# Reading an antibody interface with thioredoxin

The target is a bacterial thioredoxin, a small redox protein.

Target sequence: MSDKAVELNDDNFEESIKSGKVVLVDFWAEWCGPCKMLTPIIDELAKDFEGKAIISKVNVDNSPNIAQKYSIRSIPSILFFKDGNVEEQMVGVVPKEEITKTINDLM

The binder is an antibody Fv with a heavy chain (HC) and a light chain (LC), each numbered sequentially. Residues without a chain label belong to the target.

Starting design: VH: QVQLQQPGAELVQPGTSVRLSCKASGYTLTYDFIHWVKQRPGQGLEWIGEINTGNGNTNYNEKFKTKATLTVDKSSSTAYMQLSSLTSEDSAVYYCTRHELYRNYLKYWGQGTLVTVSA VL: DIQMTQSPASLSASVGETVTITCRASGNIYGELAWYQQKQGKSPQLLVYNADELADGVPSRFSGSESGTQYSLKINSLQPEDFGSYYCQHLGGKTLTFGSGTKLELK

A model of the two together, with the target as the first chain:
């Protein structure tokens, strides 16, 4: 369906993390150089997991309340949700293999 | 200009408590973190803990979890650290430092408070 | 929790020499490392962030690098004002860790 990560904000965040699928959320901002290095990895994952997991992103400048709710301290940060609960967190430009392994382990 | 003002020194008695202040200016004390760092004479930097100044949530280094209590007063733009049950091992310089939201480094530091615990 | 092993603990050098200080992370930190300089009696000052980005106002004789889990701070052509202590720092998901420090002394 999508070959890019789904953008989440205040309107759709809660619905998505409670979808029953594993949800990856990449917290990022336009000014964040390392976040831009992670973007192609996240977009590849969106293709790989189409229909299997929700691969998404949150812009911390546009949705500061979401970032604050989950105590995001630095970006890029990746949270993994299952049934509305945070199951794992990764910080930094994490390799695709490690992210893939974590999604598969949580499914 | 972002500044963190700390008193220069505190002379305290063993077994008492002290509350150290860190007054922020030049930015709004919301949506980021204040960290506290200990340095004994001639020693390295030890992270004590952090407080999210937007919601008051804290994370502590386990070593300091019963020693330090972090609070913030947004109306006065001041972060506080209380050190309890003071011993000579608590004699050190204590820094506060601003963790700009979403950064992974600490650009702004207070000048530190020298705490001396003496009989 | 990530531990930072900093070496050497102390280093003697002359003005004009080039020195290298290292920190090894106990696990992958993906370039999420900063370097600080602390002069006697002063608070730490940020030198490098994201492993290799110089902070504003830091002379170009300072440089940072990354190789796997090893991080290096290089100081080319030491100046008298460069003597002091140096610390690496990593910000993890819930913790902040400093290296043990390197005291750089005039030979």
């Amino acid at each position: 369906m999508s070959d890019k990560a789904v953008e989440l904000n205040d309107d759709n965040f809660e619905e998505s993390i409670k979808s029953g699928k594993v949800v990856l959320v990449d917290f990022w901002a336009e000014w964040c150089g390392p976040c831009k290095m992670l973007t192609p990895i996240i977009d590849e994952l969106a293709k790989d997991f189409e229909g299997k997991a929700i691969i998404s992103k949150v812009n911390v400048d546009n949705s500061p309340n979401i970032a604050q709710k989950y105590s995001i301290r630095s970006i890029p940060s990746i949270l993994f949700f299952k049934d509305g609960n945070v199951e794992e967190q990764m910080v930094g430009v994490v390799p695709k293999e490690e992210i893939t392994k974590t999604i598969n382990d949580l499914m | 200009q972002v500044q963190l003002q700390q008193p220069g020194a505190e002379l305290v008695q063993p077994g008492t408590s002290v509350r150290l202040s860190c007054k922020a200016s030049g930015y709004t004390l919301t949506y980021d973190f204040i960290h506290w760092v200990k340095q004994r004479p001639g020693q390295g930097l030890e992270w004590i803990g952090e407080i999210n100044t937007g919601n008051g949530n804290t994370n502590y280094n386990e070593k300091f979890k019963t020693k330090a209590t972090l609070t913030v007063d947004k109306s006065s733009s001041t972060a506080y650290m209380q050190l309890s049950s003071l011993t000579s091992e608590d004699s050190a310089v204590y820094y506060c430092t601003r963790h700009e939201l979403y950064r992974n480094y600490l650009k702004y530091w207070g000048q530190g408070t020298l705490v001396t615990v003496s009989a | 929790d990530i531990q930072m092993t900093q070496s050497p603990a102390s280093l003697s050098a002359s003005v004009g020499e080039t020195v290298t200080i290292t920190c090894r992370a106990s696990g992958n930190i993906y370039g999420e490392l900063a370097w600080y300089q602390q002069k006697q009696g002063k608070s730490p000052q940020l030198l490098v962030y994201n492993a290799d980005e110089l902070a504003d106002g830091v002379p170009s004789r300072f440089s940072g690098s990354e190789s796997g889990t090893q991080y290096s701070l290089k100081i080319n052509s030491l100046q008298p004002e460069d003597f002091g202590s140096y610390y690496c720092q990593h910000l993890g998901g819930k913790t902040l860790t400093f290296g043990s420090g390197t005291k750089l002394e005039l030979k």

The site consists mostly of loops, around Trp31, Ser71 to Ile75, and Gly92 to Pro95. Initially, Arg73 forms a salt bridge with HC Glu50 and hydrogen bonds with the CDR-L3 backbone, while HC Tyr102 rests against Trp31, Val60, Ala67, Ile72 and Ile75.

All structures and outcomes here are computed, not measured. Each round compares one mutation with the baseline, the best design so far.

## Round 1: LC Tyr30Gln

Is LC Tyr30Gln worth making? Probably not; binding is predicted to fall sharply. This CDR-L1 tyrosine lies against Val93, Val94 and Pro95 and hydrogen bonds to Glu98. With glutamine, no reliable pose emerges, so the cause cannot be traced to particular contacts.

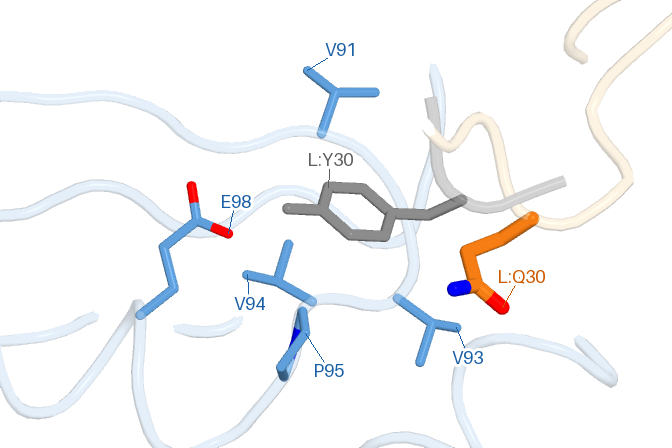
LC Tyr30Gln beside Val93, Val94, Pro95 and Glu98, with the old side chain gray, the new one orange and target residues blue. Each close-up shows one of several predicted models, with close polar atoms joined by dashes; some don't hold up in repeat predictions, and the text doesn't count them.

## Round 2: LC Lys94Ile

Would LC Lys94Ile improve on the baseline? No, a large setback is predicted. The CDR-L3 lysine only grazes Arg73, yet the isoleucine variant has no dependable pose. So faint a contact does not explain the loss.

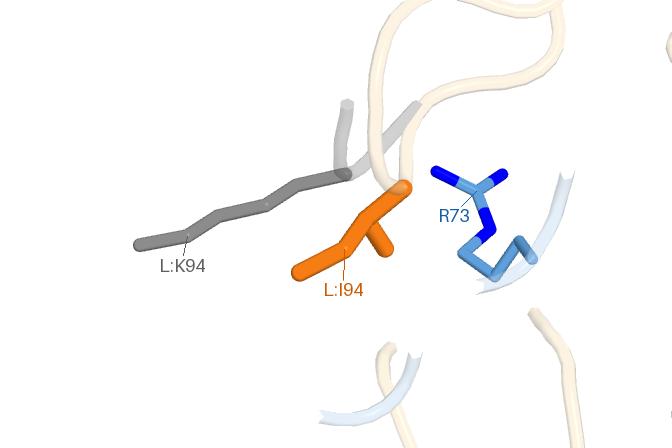
LC Lys94Ile near Arg73, with the variant overlaid on the earlier pose.

## Round 3: LC Lys94Gly

Is LC Lys94Gly a weaker or stronger partner? Much weaker, the prediction suggests, and again the pose is uncertain. Since both a branched side chain and none at all fare badly, lysine may help shape the loop whose backbone holds Arg73.

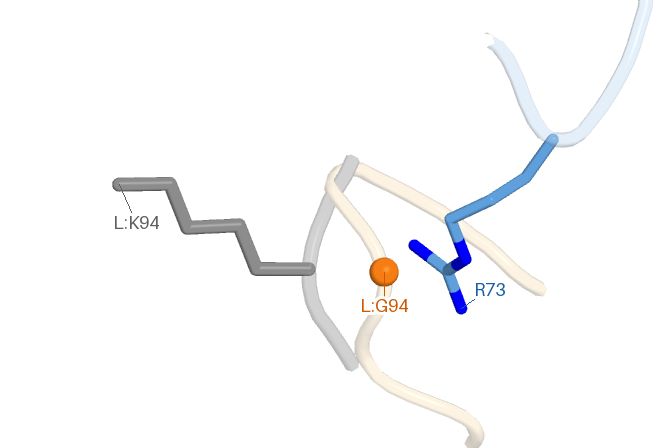
LC Lys94Gly near Arg73, superimposed on the earlier pose.

## Round 4: LC Tyr30Asn

Does LC Tyr30Asn pay off? Not for binding; little change is expected. Asparagine keeps the contact with Val93 but gives up Val94, Pro95 and the Glu98 hydrogen bond. The ring therefore seems dispensable, and the contacts leave open why glutamine does so much worse. The starting design remains the baseline.

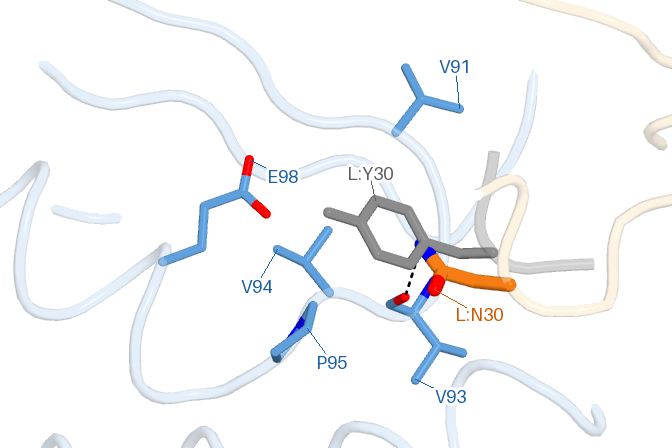
LC Tyr30Asn beside Val93, Val94, Pro95 and Glu98.

## Round 5: HC His99Phe

Would switching to HC His99Phe give us a better binder? Yes, an improvement is predicted, and it becomes the baseline. In CDR-H3, histidine touches Arg73 and hydrogen bonds to its backbone; phenylalanine keeps only the packing.

HC Leu101 and HC Tyr102 now also close against Arg73, and HC Tyr31 bonds to the Ile72 backbone. Perhaps a snugger, less polar enclosure for the long arginine side chain outweighs the losses, which include two CDR-L3 hydrogen bonds to Arg73.

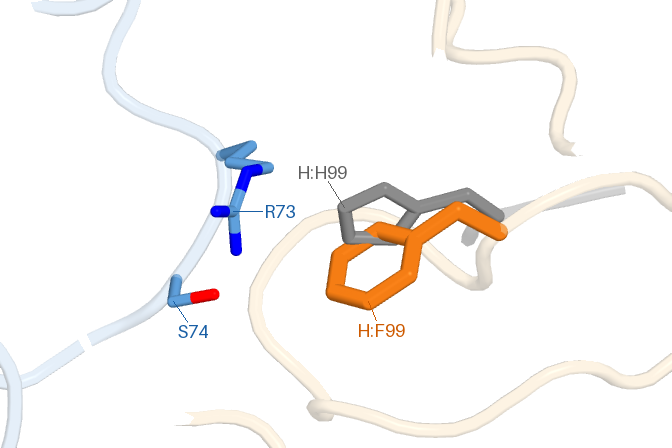
HC His99Phe beside Arg73 and Ser74.

## Round 6: LC Glu32Met

Does LC Glu32Met weaken or strengthen the pairing? It strengthens it greatly, by prediction, and joins HC His99Phe in the baseline. The CDR-L1 glutamate touches only Gly92, whereas methionine also reaches Val91. LC Tyr30 gains contact with Gly92 and a backbone-to-backbone hydrogen bond with Val93, although LC Leu91 leaves Arg73.

Burying a charge without a partner is costly, so a flexible, nonpolar side chain plausibly suits this patch better.

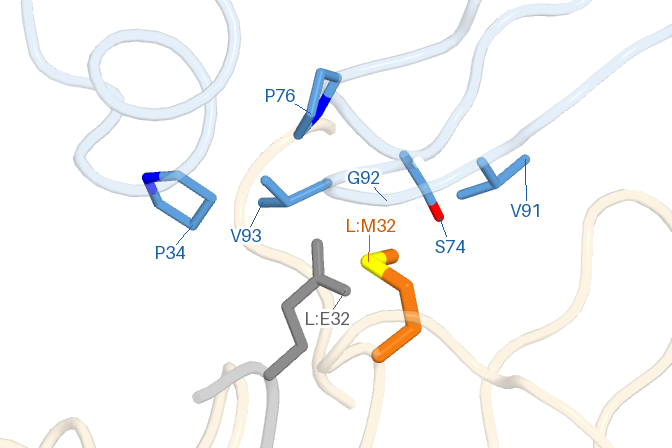
LC Glu32Met among Pro34, Ser74, Val91, Gly92 and Val93.

## Round 7: LC Asn50Tyr

Is LC Asn50Tyr worth having? Probably not; weaker binding is predicted. The CDR-L2 asparagine touches Pro34. Tyrosine adds Trp31, Cys32 and a hydrogen bond to the Ile75 backbone, but HC Asn104 loses its own bond to that backbone and HC Asn52 loses one to Ser71. The larger ring may gain its contacts at the heavy chain's expense.

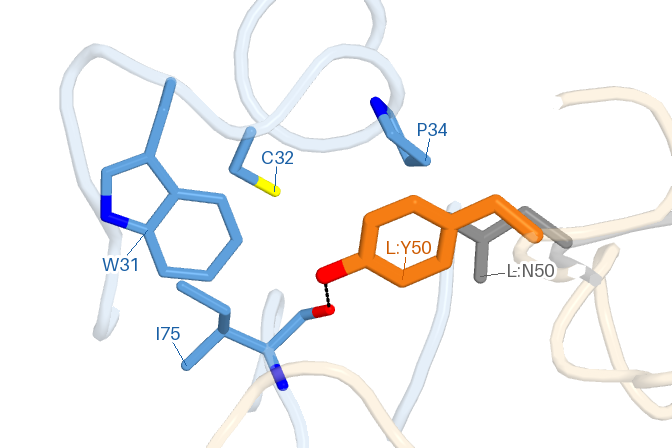
LC Asn50Tyr beside Trp31, Cys32, Pro34 and Ile75.

## Round 8: HC Phe99Gly

Would HC Phe99Gly be a step up? No, it is a predicted setback. Glycine loses the ring's contact with Arg73, and HC Leu101 and HC Tyr102 stop packing there too. New hydrogen bonds to Ser71 and Ile75 apparently cannot compensate, supporting the idea that phenylalanine organizes the enclosure around Arg73.

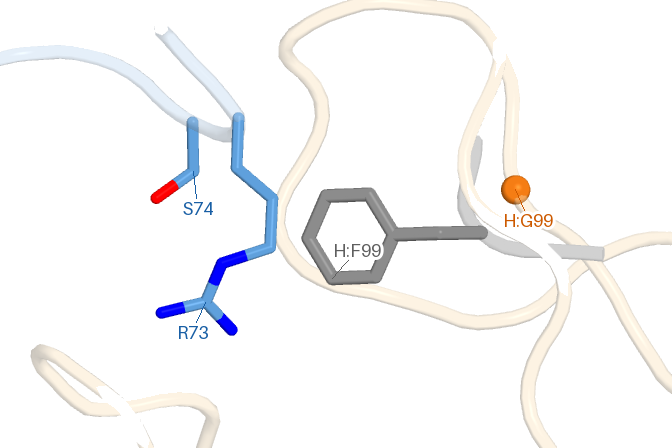
HC Phe99Gly beside Arg73 and Ser74.

## Round 9: LC Asn50Gly

Does LC Asn50Gly make a weaker or stronger partner? Weaker, as modelled. Glycine gives up Pro34, though LC Met32 picks up that contact. The bonds from HC Asn104 to Ile75 and LC Tyr30 to Val93 disappear. Both replacements at LC 50 cost the HC Asn104 bond, so asparagine may be the size that keeps its neighbors in place.

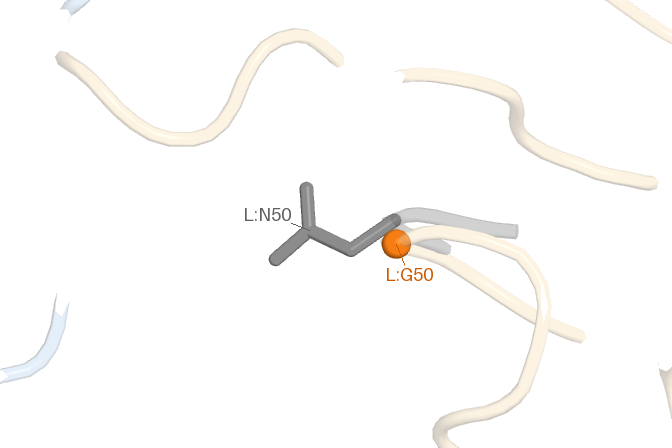
LC Asn50Gly, with the old binder overlaid on the new pose and no target residue close enough to draw.

## Round 10: HC Asn104Asp

Is HC Asn104Asp worth the change? Probably not; a steep fall in binding is predicted. This CDR-H3 asparagine rests on Ser74 and hydrogen bonds to the Ile75 backbone. Aspartate stays against Ser74 and bonds to it instead, while LC Tyr30 loses its backbone bond with Val93. Aspartate has nearly the same shape but is charged and lacks the amide's hydrogen bond donor; either difference could matter.

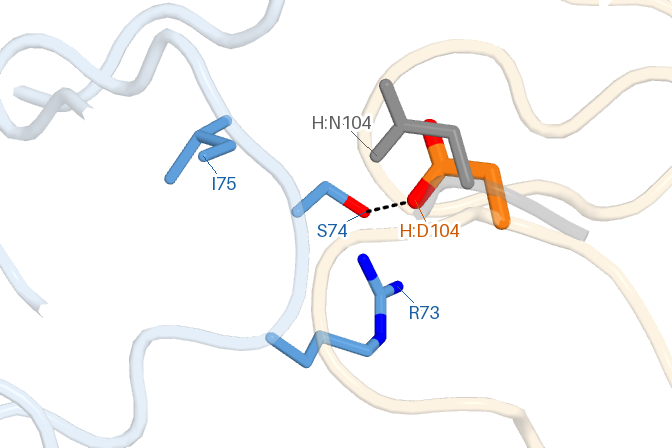
HC Asn104Asp beside Arg73, Ser74 and Ile75.

## Round 11: LC Ile29Leu

Would LC Ile29Leu advance the baseline? No, the prediction is a lateral move. The CDR-L1 isoleucine just brushes Val91, and leucine makes no consistent target contact. A conservative swap at the rim seems to matter little, and isoleucine stays.

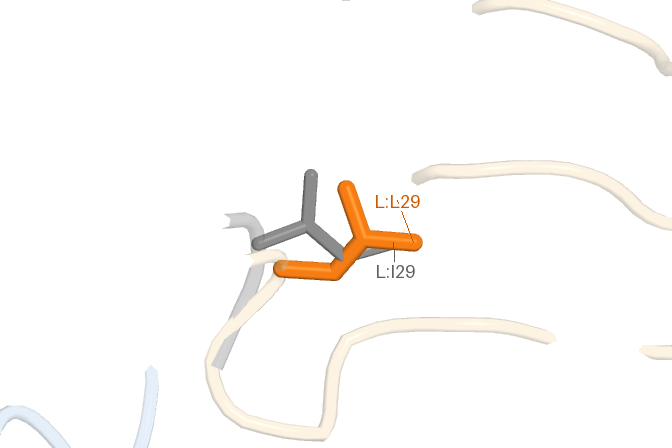
LC Ile29Leu, with no target residue near enough to show.

## Round 12: HC Asn104His

Is the HC Asn104His variant weaker or stronger? Far weaker, by prediction. Histidine holds neither Ser74 nor Ile75, and HC Leu101 and HC Tyr102 lose their packing against Arg73. Histidine can donate hydrogen bonds, but its ring probably cannot match asparagine's geometry.

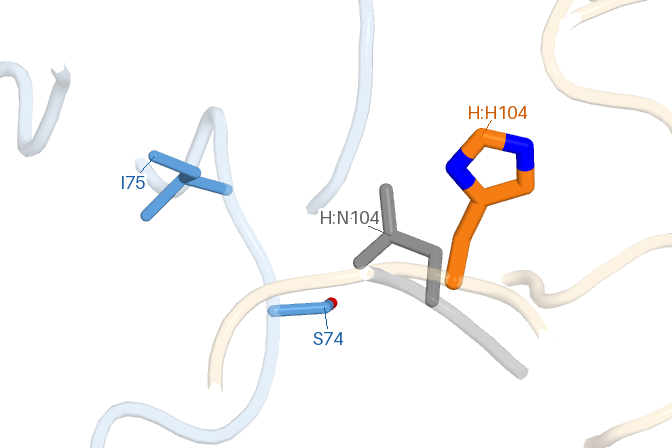
HC Asn104His near Ser74 and Ile75.

## Round 13: LC Gly92Asp

Is there a case for LC Gly92Asp? Probably not; binding is expected to drop sharply. The CDR-L3 glycine hydrogen bonds to Arg73 through its backbone. Aspartate forms no salt bridge or other lasting contact, the pose shifts, and LC Tyr30 loses its bond with Val93. The loop may need glycine's small size or backbone freedom.

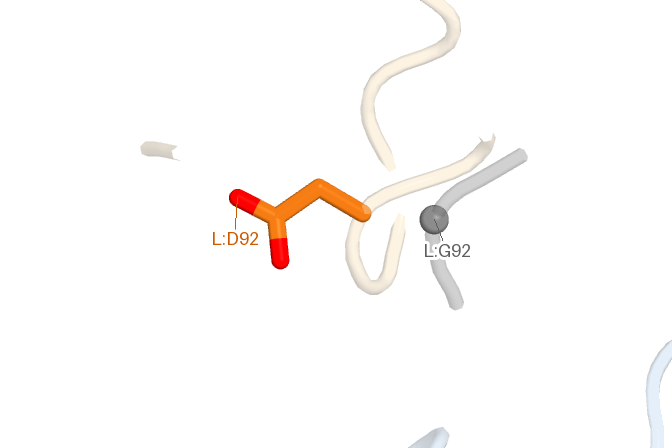
LC Gly92Asp, with the old binder placed on the new pose and no target residue within drawing range.

## Round 14: HC Asn57Leu

Would adopting HC Asn57Leu help? No, the modelled result is a setback. At this CDR-H2 position, asparagine and leucine both merely skim Ser71, so the contacts offer no explanation.

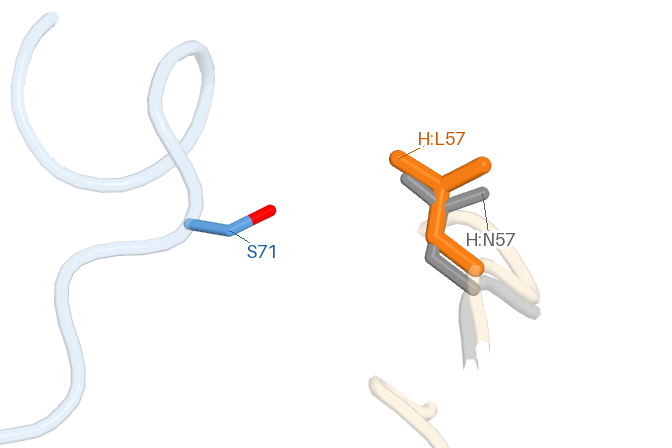
HC Asn57Leu near Ser71.

## Round 15: HC Asn104Phe

Is HC Asn104Phe a weaker or stronger partner? Much weaker, the model suggests. Phenylalanine scarcely reaches Ser74, and its ring cannot replace the hydrogen bond to Ile75. As with histidine, HC Leu101 and HC Tyr102 stop packing against Arg73. Every replacement tried here loses the Ile75 bond, pointing to a need for the small, neutral amide.

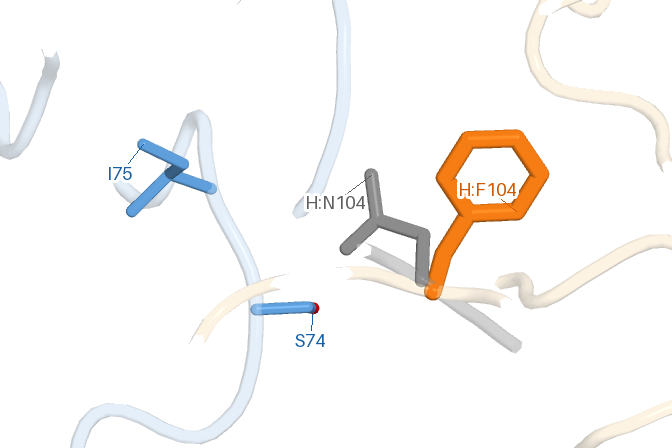
HC Asn104Phe near Ser74 and Ile75.

## What this thioredoxin asks of a binder

The best design is HC His99Phe + LC Glu32Met, predicted to bind far better than the start, with a confidently modelled interface.

Final design: VH: QVQLQQPGAELVQPGTSVRLSCKASGYTLTYDFIHWVKQRPGQGLEWIGEINTGNGNTNYNEKFKTKATLTVDKSSSTAYMQLSSLTSEDSAVYYCTRFELYRNYLKYWGQGTLVTVSA VL: DIQMTQSPASLSASVGETVTITCRASGNIYGMLAWYQQKQGKSPQLLVYNADELADGVPSRFSGSESGTQYSLKINSLQPEDFGSYYCQHLGGKTLTFGSGTKLELK

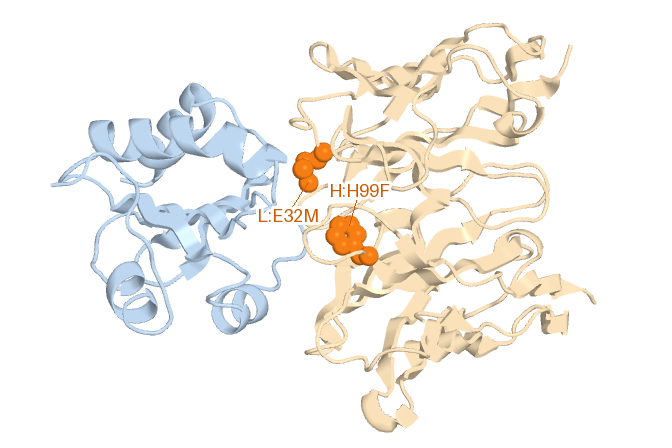
The whole final complex, with the target pale blue, the binder pale orange and the changed side chains as orange spheres.

The predictions favor enclosing Arg73, with an aromatic ring at HC 99 joined by HC Phe33, HC Leu101 and HC Tyr102, and HC Glu50 supplying the countercharge. HC Tyr102 also covers Trp31, Val60, Ile72 and Ile75. Of these binder positions, only HC 99 is tested by mutation.

Against Val91 and Gly92, they favor nonpolar methionine at LC 32, with LC Tyr30 lying along Gly92 to Pro95, although asparagine at LC 30 does about as well in the starting design. They also favor asparagine at HC 104 for the Ile75 backbone, asparagine at LC 50 beside Pro34, and glycine at LC 92.

They argue against acidic side chains at LC 32, LC 92 and HC 104, rings at HC 104, tyrosine at LC 50, glutamine at LC 30, and glycine at HC 99 or LC 50. LC Lys94 and HC Asn57 are also best kept, despite how little of the target they touch.